Engineer: A phenylalanine sits among greasy neighbours in a helical stretch of our target, a DNA ligase from Bacillota, possibly just one domain. The binder is a nanobody, numbered sequentially rather than by an antibody scheme.

Target: MFRGEKIVFTGKLDTLSRKQAQDLVSALGGKPQAAVTKDTTILVIGKATISLFQEDSRSLKMQKVEALQEEGQAISVLSEKAFLEQVSAHLNQVVGMMKVNGK

Starting binder: QVQLQESGGGLVQAGGSLRLSCAASGSIFGIILMGWYRQAPGKEREFVAGINDDGRTIYADSVKGRFTISRDNDTVYLQMNSLKPEDTAVYYCAAYVLERGRPTRLLKYWGQGTQVTVSS

Co-folded model of the target and the binder:
């Protein structure tokens, strides 16, 4: 459940289009954002992670998140895999609640 | 806290081979990128090779075809073949790690280095 989460994606995702990822965030109660803001809570990093060894190639979104974290903003950084693992864990919890409630 | 520990360095004759290992340990949520840098005396640290969490690799031009990077979970390896005297350096493991916590943070870690010496 992403209620209260404001989520930015950067870089190409392997498993989802940008639209699919943003729609998934919305369906789970979060707010997808096109840009990093002072309200952003999560940055999801796509496939171009290899460029992190070449600091000059870091995305502008990643640079902005690092600056906001230094200012004290609580922003989580997730890989695409870590993001999907959180979604998967939530869905497993939802299914478990259906069994308890006789669903 | 995450720690990177290198091993496998040493002295080898030109044309020889070495295999470096680097194991990550600590409060790891995930490692999205692991790799190797090297620094020869009096020179700047330079990138050697990297591997991400889905197995894609990148190599510096000076080592392409001679070095192979591979990864098994939180351990990265560097197979160094056809070694030359100019490969002599301290080799440093580096990793970009998603450290456990709230918030989860992406941090870069370095190992302490392992000496590789290639004699002519």
């Amino acid at each position: 459940m992403f209620r209260g989460e404001k989520i930015v994606f950067t870089g190409k995702l392997d498993t989802l289009s940008r639209k699919q990822a943003q729609d998934l965030v919305s369906a789970l109660g979060g707010k997808p954002q096109a840009a990093v803001t002072k309200d952003t809570t999560i940055l999801v990093i796509g496939k171009a992670t290899i460029s992190l060894f070449q600091e000059d190639s870091r995305s502008l979104k990643m640079q902005k998140v690092e600056a906001l974290q230094e200012e004290g903003q609580a922003i989580s950084v997730l890989s695409e895999k870590a993001f999907l693992e959180q979604v998967s864990a939530h869905l497993n919890q939802v299914v478990g609640m259906m069994k308890v409630n006789g669903k | 806290q995450v720690q990177l520990q290198e091993s496998g360095g040493g002295l080898v004759q030109a044309g020889g081979s070495l295999r470096l290992s680097c194991a990550a340990s600590g409060s790891i949520f995930g490692i999205i990128l692991m790799g190797w840098y090297r620094q020869a005396p009096g020179k700047e640290r330079e990138f050697v090779a990297g591997i991400n969490d889905d197995g894609r690799t990148i190599y510096a031009d000076s080592v392409k075809g001679r070095f192979t990077i591979s990864r098994d979970n939180d351990t990265v390896y560097l197979q160094m073949n056809s070694l030359k005297p100019e490969d002599t350096a301290v080799y440093y493991c580096a990793a970009y790690v998603l450290e456990r916590g709230r918030p989860t943070r992406l941090l870069k870690y370095w190992g302490q280095g392992t000496q590789v010496t290639v004699s002519s």

Analyst: However plausible, these structures and binding effects are computed, not measured. The starting binder has no reliable pose. It is our first template, the running best against which each mutant is compared.

Engineer: What would you expect from p.Gly50Tyr?

Analyst: Weaker binding, likely. This puts a large ring where CDR2 had no side chain, but neither version docks convincingly, so contacts cannot explain the loss.

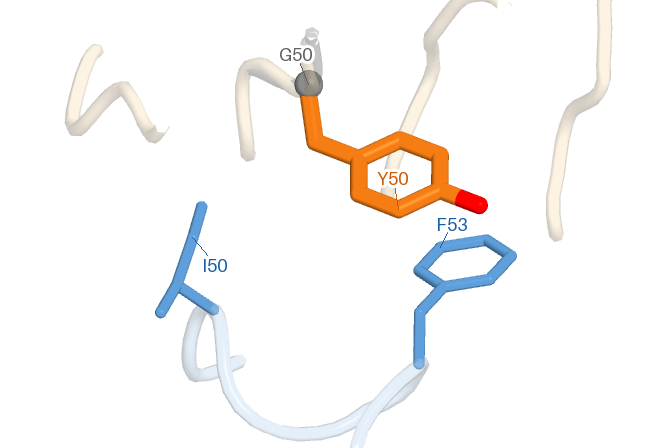
The p.Gly50Tyr site near target Ile50 and Phe53, with the old binder overlaid on the new pose: old residue gray, new orange, target blue. Dashes in these pictures mark polar contacts in a single prediction; some don't hold up in repeat predictions, and the text doesn't count them.

Engineer: Would p.Phe29Ile + p.Pro103Asn mature affinity?

Analyst: No, predicted affinity stays about flat. With a smaller hydrophobe in CDR1 and a polar amide in CDR3, the pose remains uncertain. The template stays.

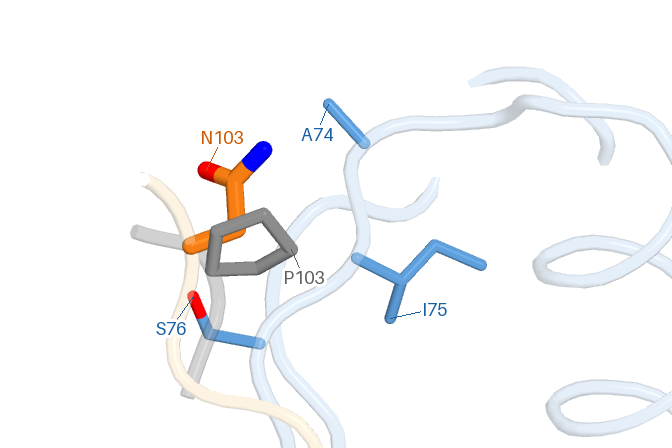
The p.Pro103Asn site beside target Ala74, Ile75 and Ser76.

Engineer: Briefly, what is the expected effect of p.Pro103Val?

Analyst: It is expected to enhance binding, and becomes the template. A credible pose emerges, with Val103 against target Ala74, Ile75 and Ser76, where a loop enters a strand. Valine is compact, nonpolar and favors an extended backbone, which may suit that spot.

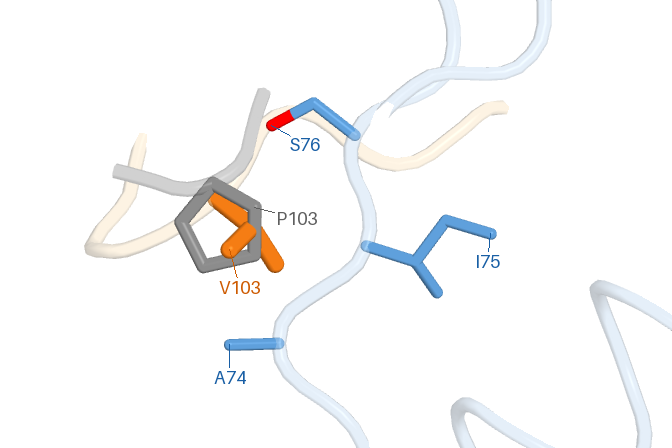
The p.Pro103Val site with target Ala74, Ile75 and Ser76.

Engineer: Does p.Arg56Lys + p.Ala94Asn reduce affinity?

Analyst: Yes, modelled affinity decreases. In CDR2, Arg56 only grazed target Lys47, and Ala94, at CDR3's base, had no lasting contact. The pose becomes unreliable, which those sparse contacts do not explain.

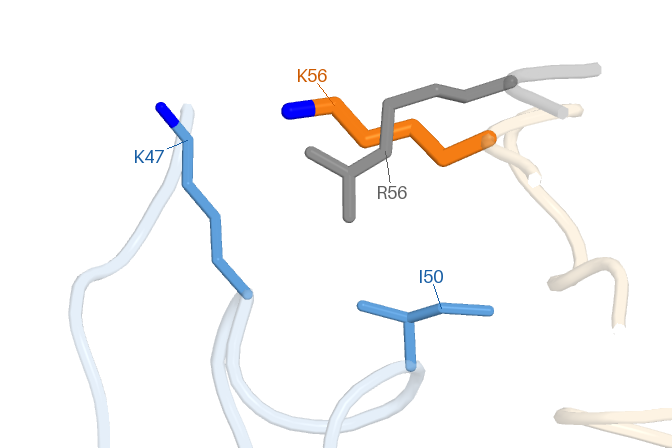
The p.Arg56Lys site near target Lys47 and Ile50.

Engineer: What would you expect from p.Ile32Arg + p.Val103Lys?

Analyst: Much weaker binding, likely. CDR1's Ile32 rested on target Ile50 and Ser79, and Val103 on target residues 74 to 76. Long, charged side chains probably fit poorly in such packing roles, though either could account for the lost pose.

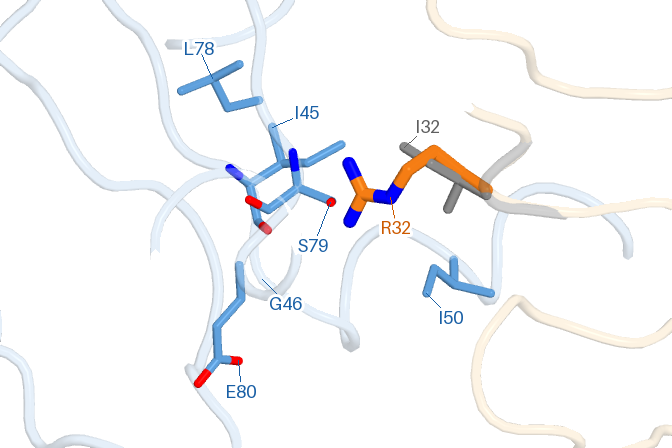
The p.Ile32Arg mutant overlaid on the template's pose, near target Ile45, Ile50, Leu78 and Ser79.

Engineer: Is p.Leu33Ala an affinity-maturing change?

Analyst: No, it erodes predicted affinity. Leu33 in CDR1 leaned on target Ile50. Alanine's methyl presumably falls short of that hydrophobic partner, and no dependable pose remains.

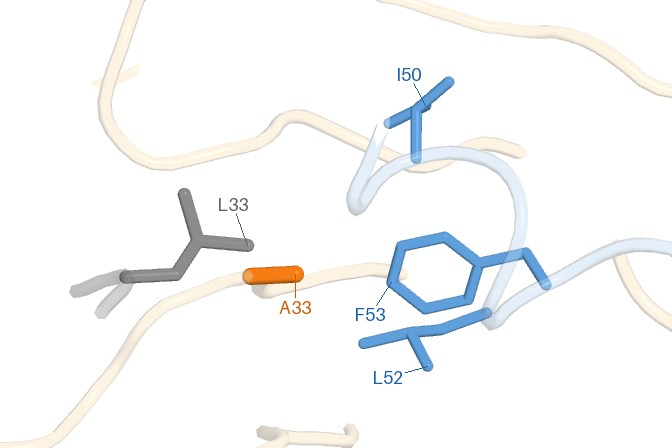
The p.Leu33Ala site facing target Ile50, Leu52 and Phe53.

Engineer: In short, what should p.Gly35Trp do?

Analyst: It is expected to diminish binding sharply. Gly35, at the end of CDR1, had no consistent target contact, so no lost interaction explains the uncertain docking. The bulky indole may crowd the binder's own fold or the interface.

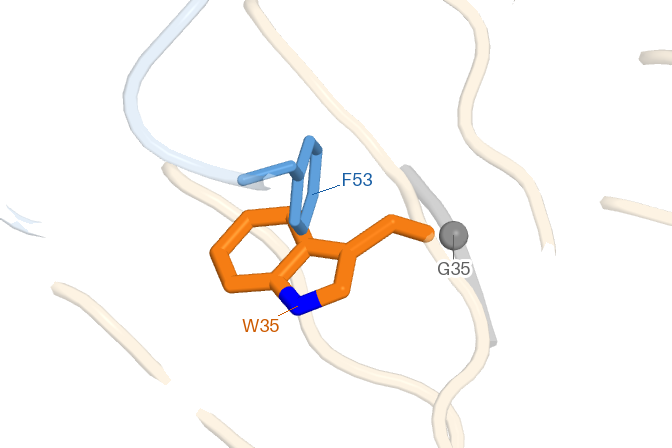
The p.Gly35Trp mutant overlaid on the template's pose, near target Phe53.

Engineer: Does p.Gly35Tyr + p.Leu98Phe lower affinity?

Analyst: Yes, computed affinity drops steeply. CDR3's Leu98 touched target Val77, and the mutant has no trustworthy pose. A second ring at 35 fits the crowding idea, but Phe98 could contribute too.

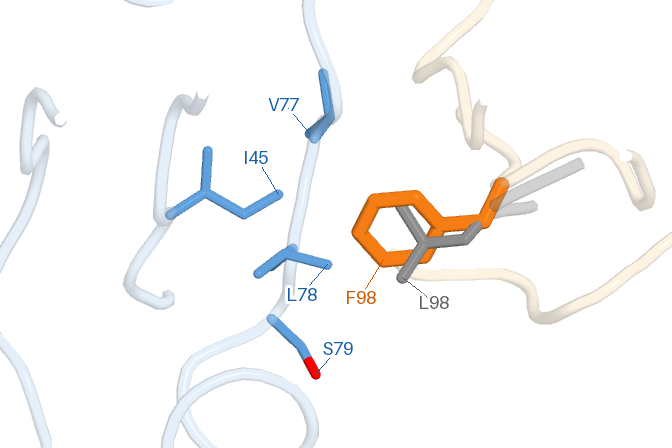
The p.Leu98Phe site near target Ile45, Val77, Leu78 and Ser79.

Engineer: What do you expect if we apply p.Thr104Glu?

Analyst: Far weaker binding, probably. The backbone of Thr104 in CDR3 hydrogen-bonded to target Ser76 and to the backbone of target Val77, much as neighbouring strands pair. Glutamate adds charge and lacks threonine's strand-favoring beta branch, which may be why docking becomes doubtful.

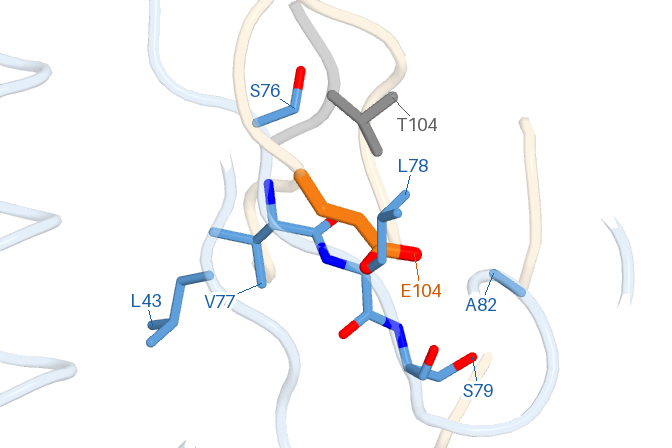
The p.Thr104Glu mutant overlaid on the template's pose, beside target Ser76, Val77 and Leu78.

Engineer: Would p.Val103Met count as maturation?

Analyst: No, it erodes modelled affinity. Valine's fit against target Ala74, Ile75 and Ser76 gives way to an uncertain pose. Methionine is nonpolar too, so a short, branched shape seems to matter here.

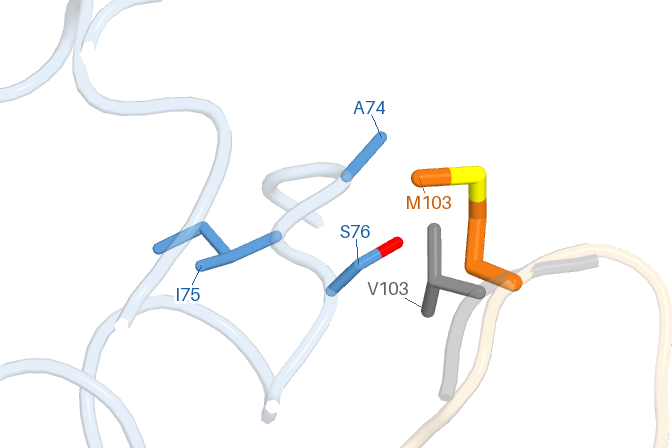
The p.Val103Met site with target Ala74, Ile75 and Ser76.

Engineer: A short answer, then: what about p.Thr104Lys?

Analyst: It is expected to diminish binding greatly. The pose that held threonine's hydrogen bonds to target Ser76 and Val77 is no longer supported. Both charges fare badly, suggesting that this position dislikes long, charged side chains of either sign.

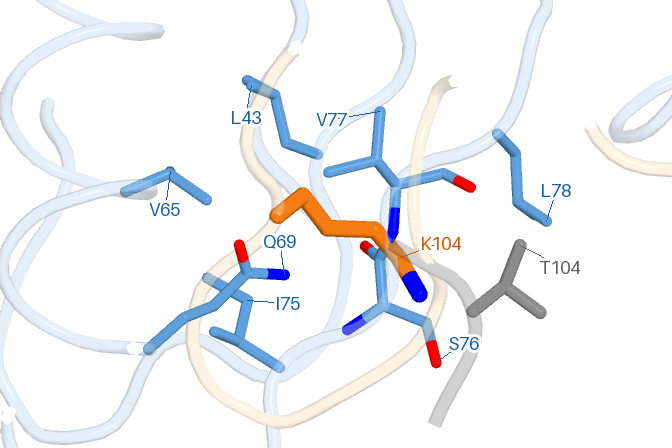
The p.Thr104Lys mutant overlaid on the template's pose, near target Gln69, Ser76 and Val77.

Engineer: Does p.Ile58Val + p.Leu106Ile cost affinity?

Analyst: Yes, predicted affinity falls a long way. CDR2's Ile58 had no stable contact, while CDR3's Leu106 lay against target Met62 and Val77. Moving leucine's branch might spoil that fit, but the mutant cannot be placed reliably and the two mutations are not separated.

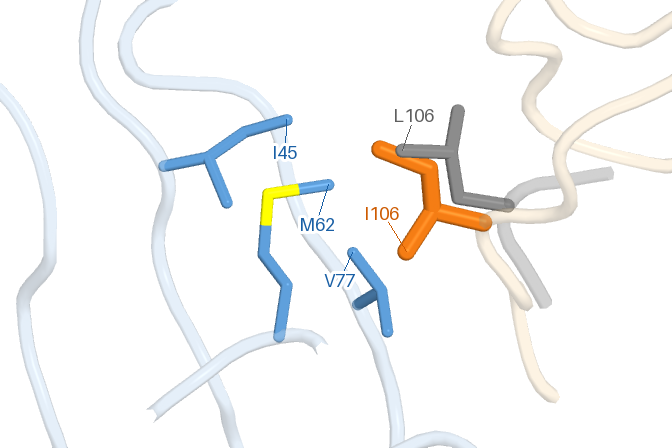
The p.Leu106Ile site beside target Ile45, Met62 and Val77.

Engineer: What would you expect from p.Leu106Glu?

Analyst: Much weaker binding, likely. Leucine's partners, target Met62 and Val77, are hydrophobic and offer a carboxylate nothing in exchange for shedding water. That plausibly explains why no convincing pose survives.

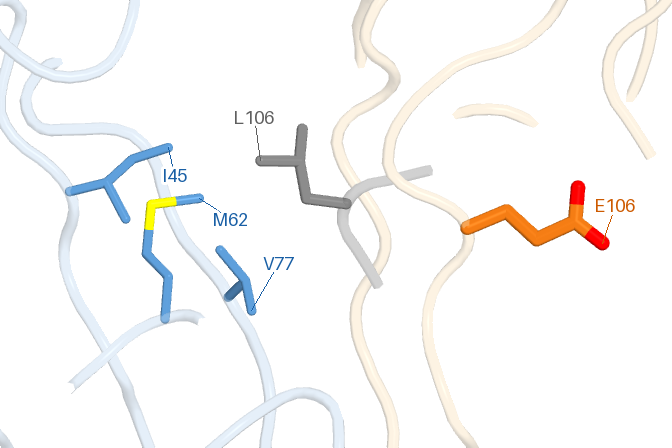
The p.Leu106Glu mutant overlaid on the template's pose, near target Ile45, Met62 and Val77.

Engineer: Would p.Asn52Leu + p.Arg105His mature affinity?

Analyst: No, it erodes computed affinity. CDR2's Asn52 had no persistent partner, whereas Leu52 meets target Ile50. CDR3's Arg105 only brushed target Gln69, whereas His105 settles against it. These gains do not explain the result: more contact need not mean a better design.

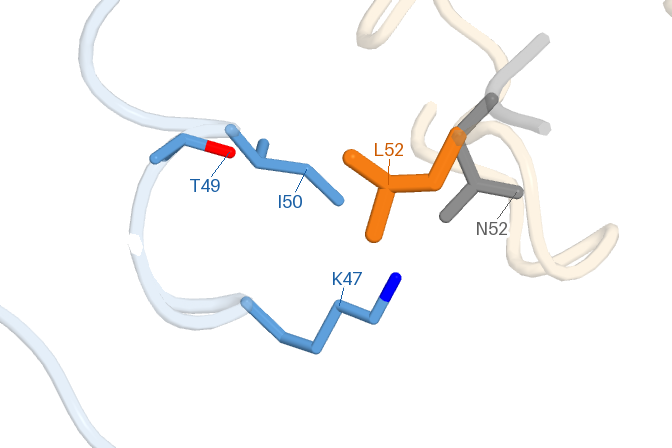
The p.Asn52Leu site near target Lys47, Thr49 and Ile50.

Engineer: Briefly, what is expected of p.Thr104Ile?

Analyst: It is expected to enhance binding, and joins Val103 in the template. Ile104 keeps the backbone hydrogen bonds to target Ser76 and Val77, adds one to target Gln69, and packs against target Ser76. Isoleucine retains the beta branch that glutamate and lysine lack, and its extra nonpolar surface probably helps. The gain comes despite binder Asp54 losing a salt bridge to target Lys47.

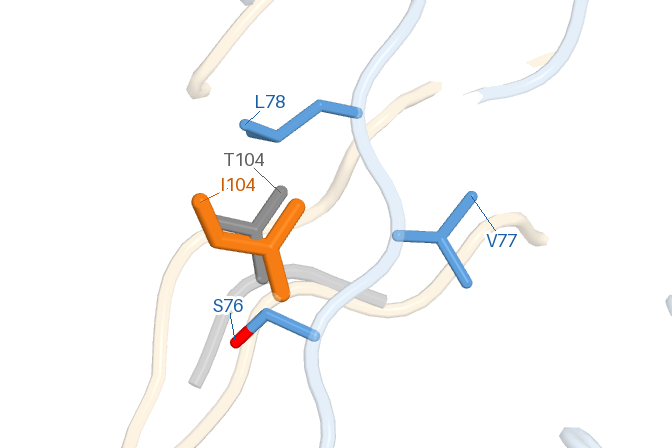
The p.Thr104Ile site along target Ser76, Val77 and Leu78.

Engineer: Does p.Ala95Gln + p.Leu98Val reduce affinity?

Analyst: Yes, modelled affinity decreases heavily, and the pose becomes unreliable. In CDR3, Ala95 skimmed target Phe53, and Leu98 covered target Val77 and Leu78. Glutamine may be too large, valine too short, or both.

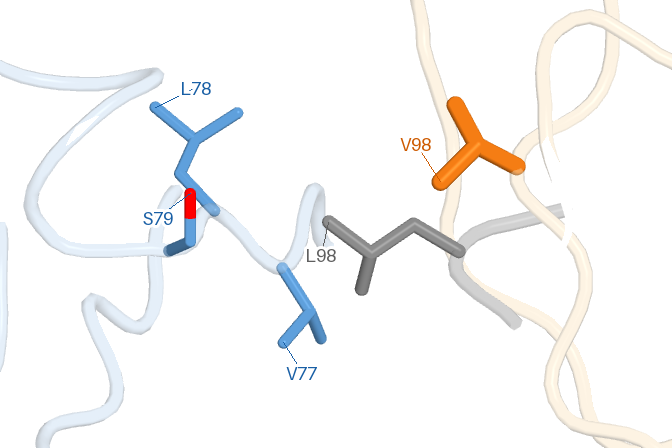
The p.Leu98Val site near target Val77, Leu78 and Ser79.

Engineer: What would you expect from p.Lys108Ile?

Analyst: Far weaker binding, probably. Lys108 in CDR3 had only a glancing contact with target Phe53, too little to explain the loss of a credible pose. Isoleucine might alter the loop's own shape.

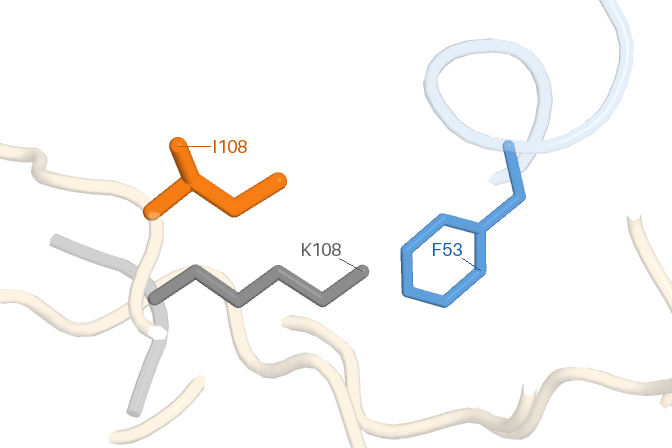
The p.Lys108Ile site near target Phe53.

Engineer: Is p.Asp54Gln + p.Leu98Met affinity-maturing?

Analyst: Yes, it matures predicted affinity and becomes the template. CDR2's Asp54 sat near the like charge of target Asp14, where neutral Gln54 now packs. Position 98 shifts from target Val77 and Leu78 to target Leu78, Ser79 and Ala82. Binder Asp53 gains a hydrogen bond to target Ser79, while Ile104 loses its bond to target Gln69. Relieved repulsion and methionine's flexible reach are both plausible causes, but neither is isolated.

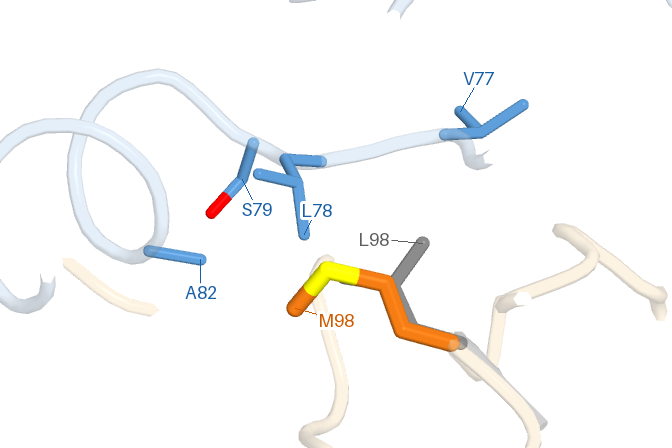
The p.Leu98Met site with target Val77, Leu78, Ser79 and Ala82.

Engineer: Which design is best overall?

Analyst: The one carrying p.Asp54Gln + p.Leu98Met + p.Pro103Val + p.Thr104Ile. It is predicted to bind far better than the start, with moderate confidence in its interface.

Final binder: QVQLQESGGGLVQAGGSLRLSCAASGSIFGIILMGWYRQAPGKEREFVAGINDQGRTIYADSVKGRFTISRDNDTVYLQMNSLKPEDTAVYYCAAYVMERGRVIRLLKYWGQGTQVTVSS

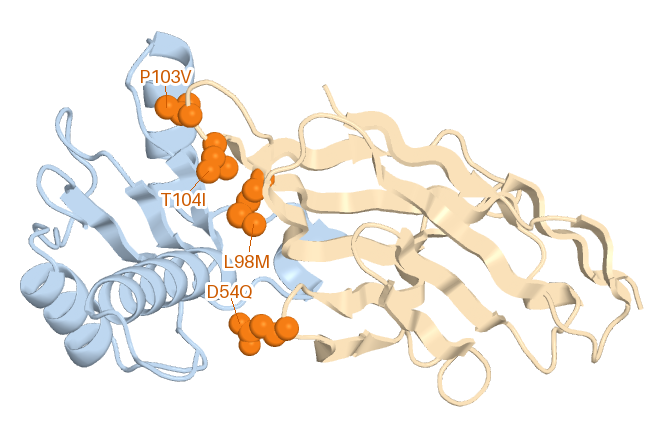
The final complex, target pale blue and binder pale orange, with side chains that differ from the start as orange spheres.

Engineer: So what does this target want from a binder?

Analyst: The predictions favor CDR3 lying along the target's strand at Ser76 and Val77, with compact valine at binder position 103, branched isoleucine at 104 and leucine at 106. Methionine at 98 reaches target Leu78, Ser79 and Ala82.

They also favor hydrophobic cover for the target's helical Ile50, Leu52 and Phe53. That phenylalanine is surrounded by binder Leu33, Tyr96 and the framework's Tyr37 and Phe47, with both tyrosines hydrogen-bonding to target backbone. Binder Ile32 adds packing on target Ile45 and Ser79.

Among polar contacts, binder Arg56 pairs with target Asp14 and binder Arg105 with target Glu70, while neutral Gln54 avoids a charge clash, though none of these is tested alone. The predictions argue against charge at binder positions 104 and 106, long side chains at 103, trimming Leu33, and bulky rings at Gly35 or Gly50.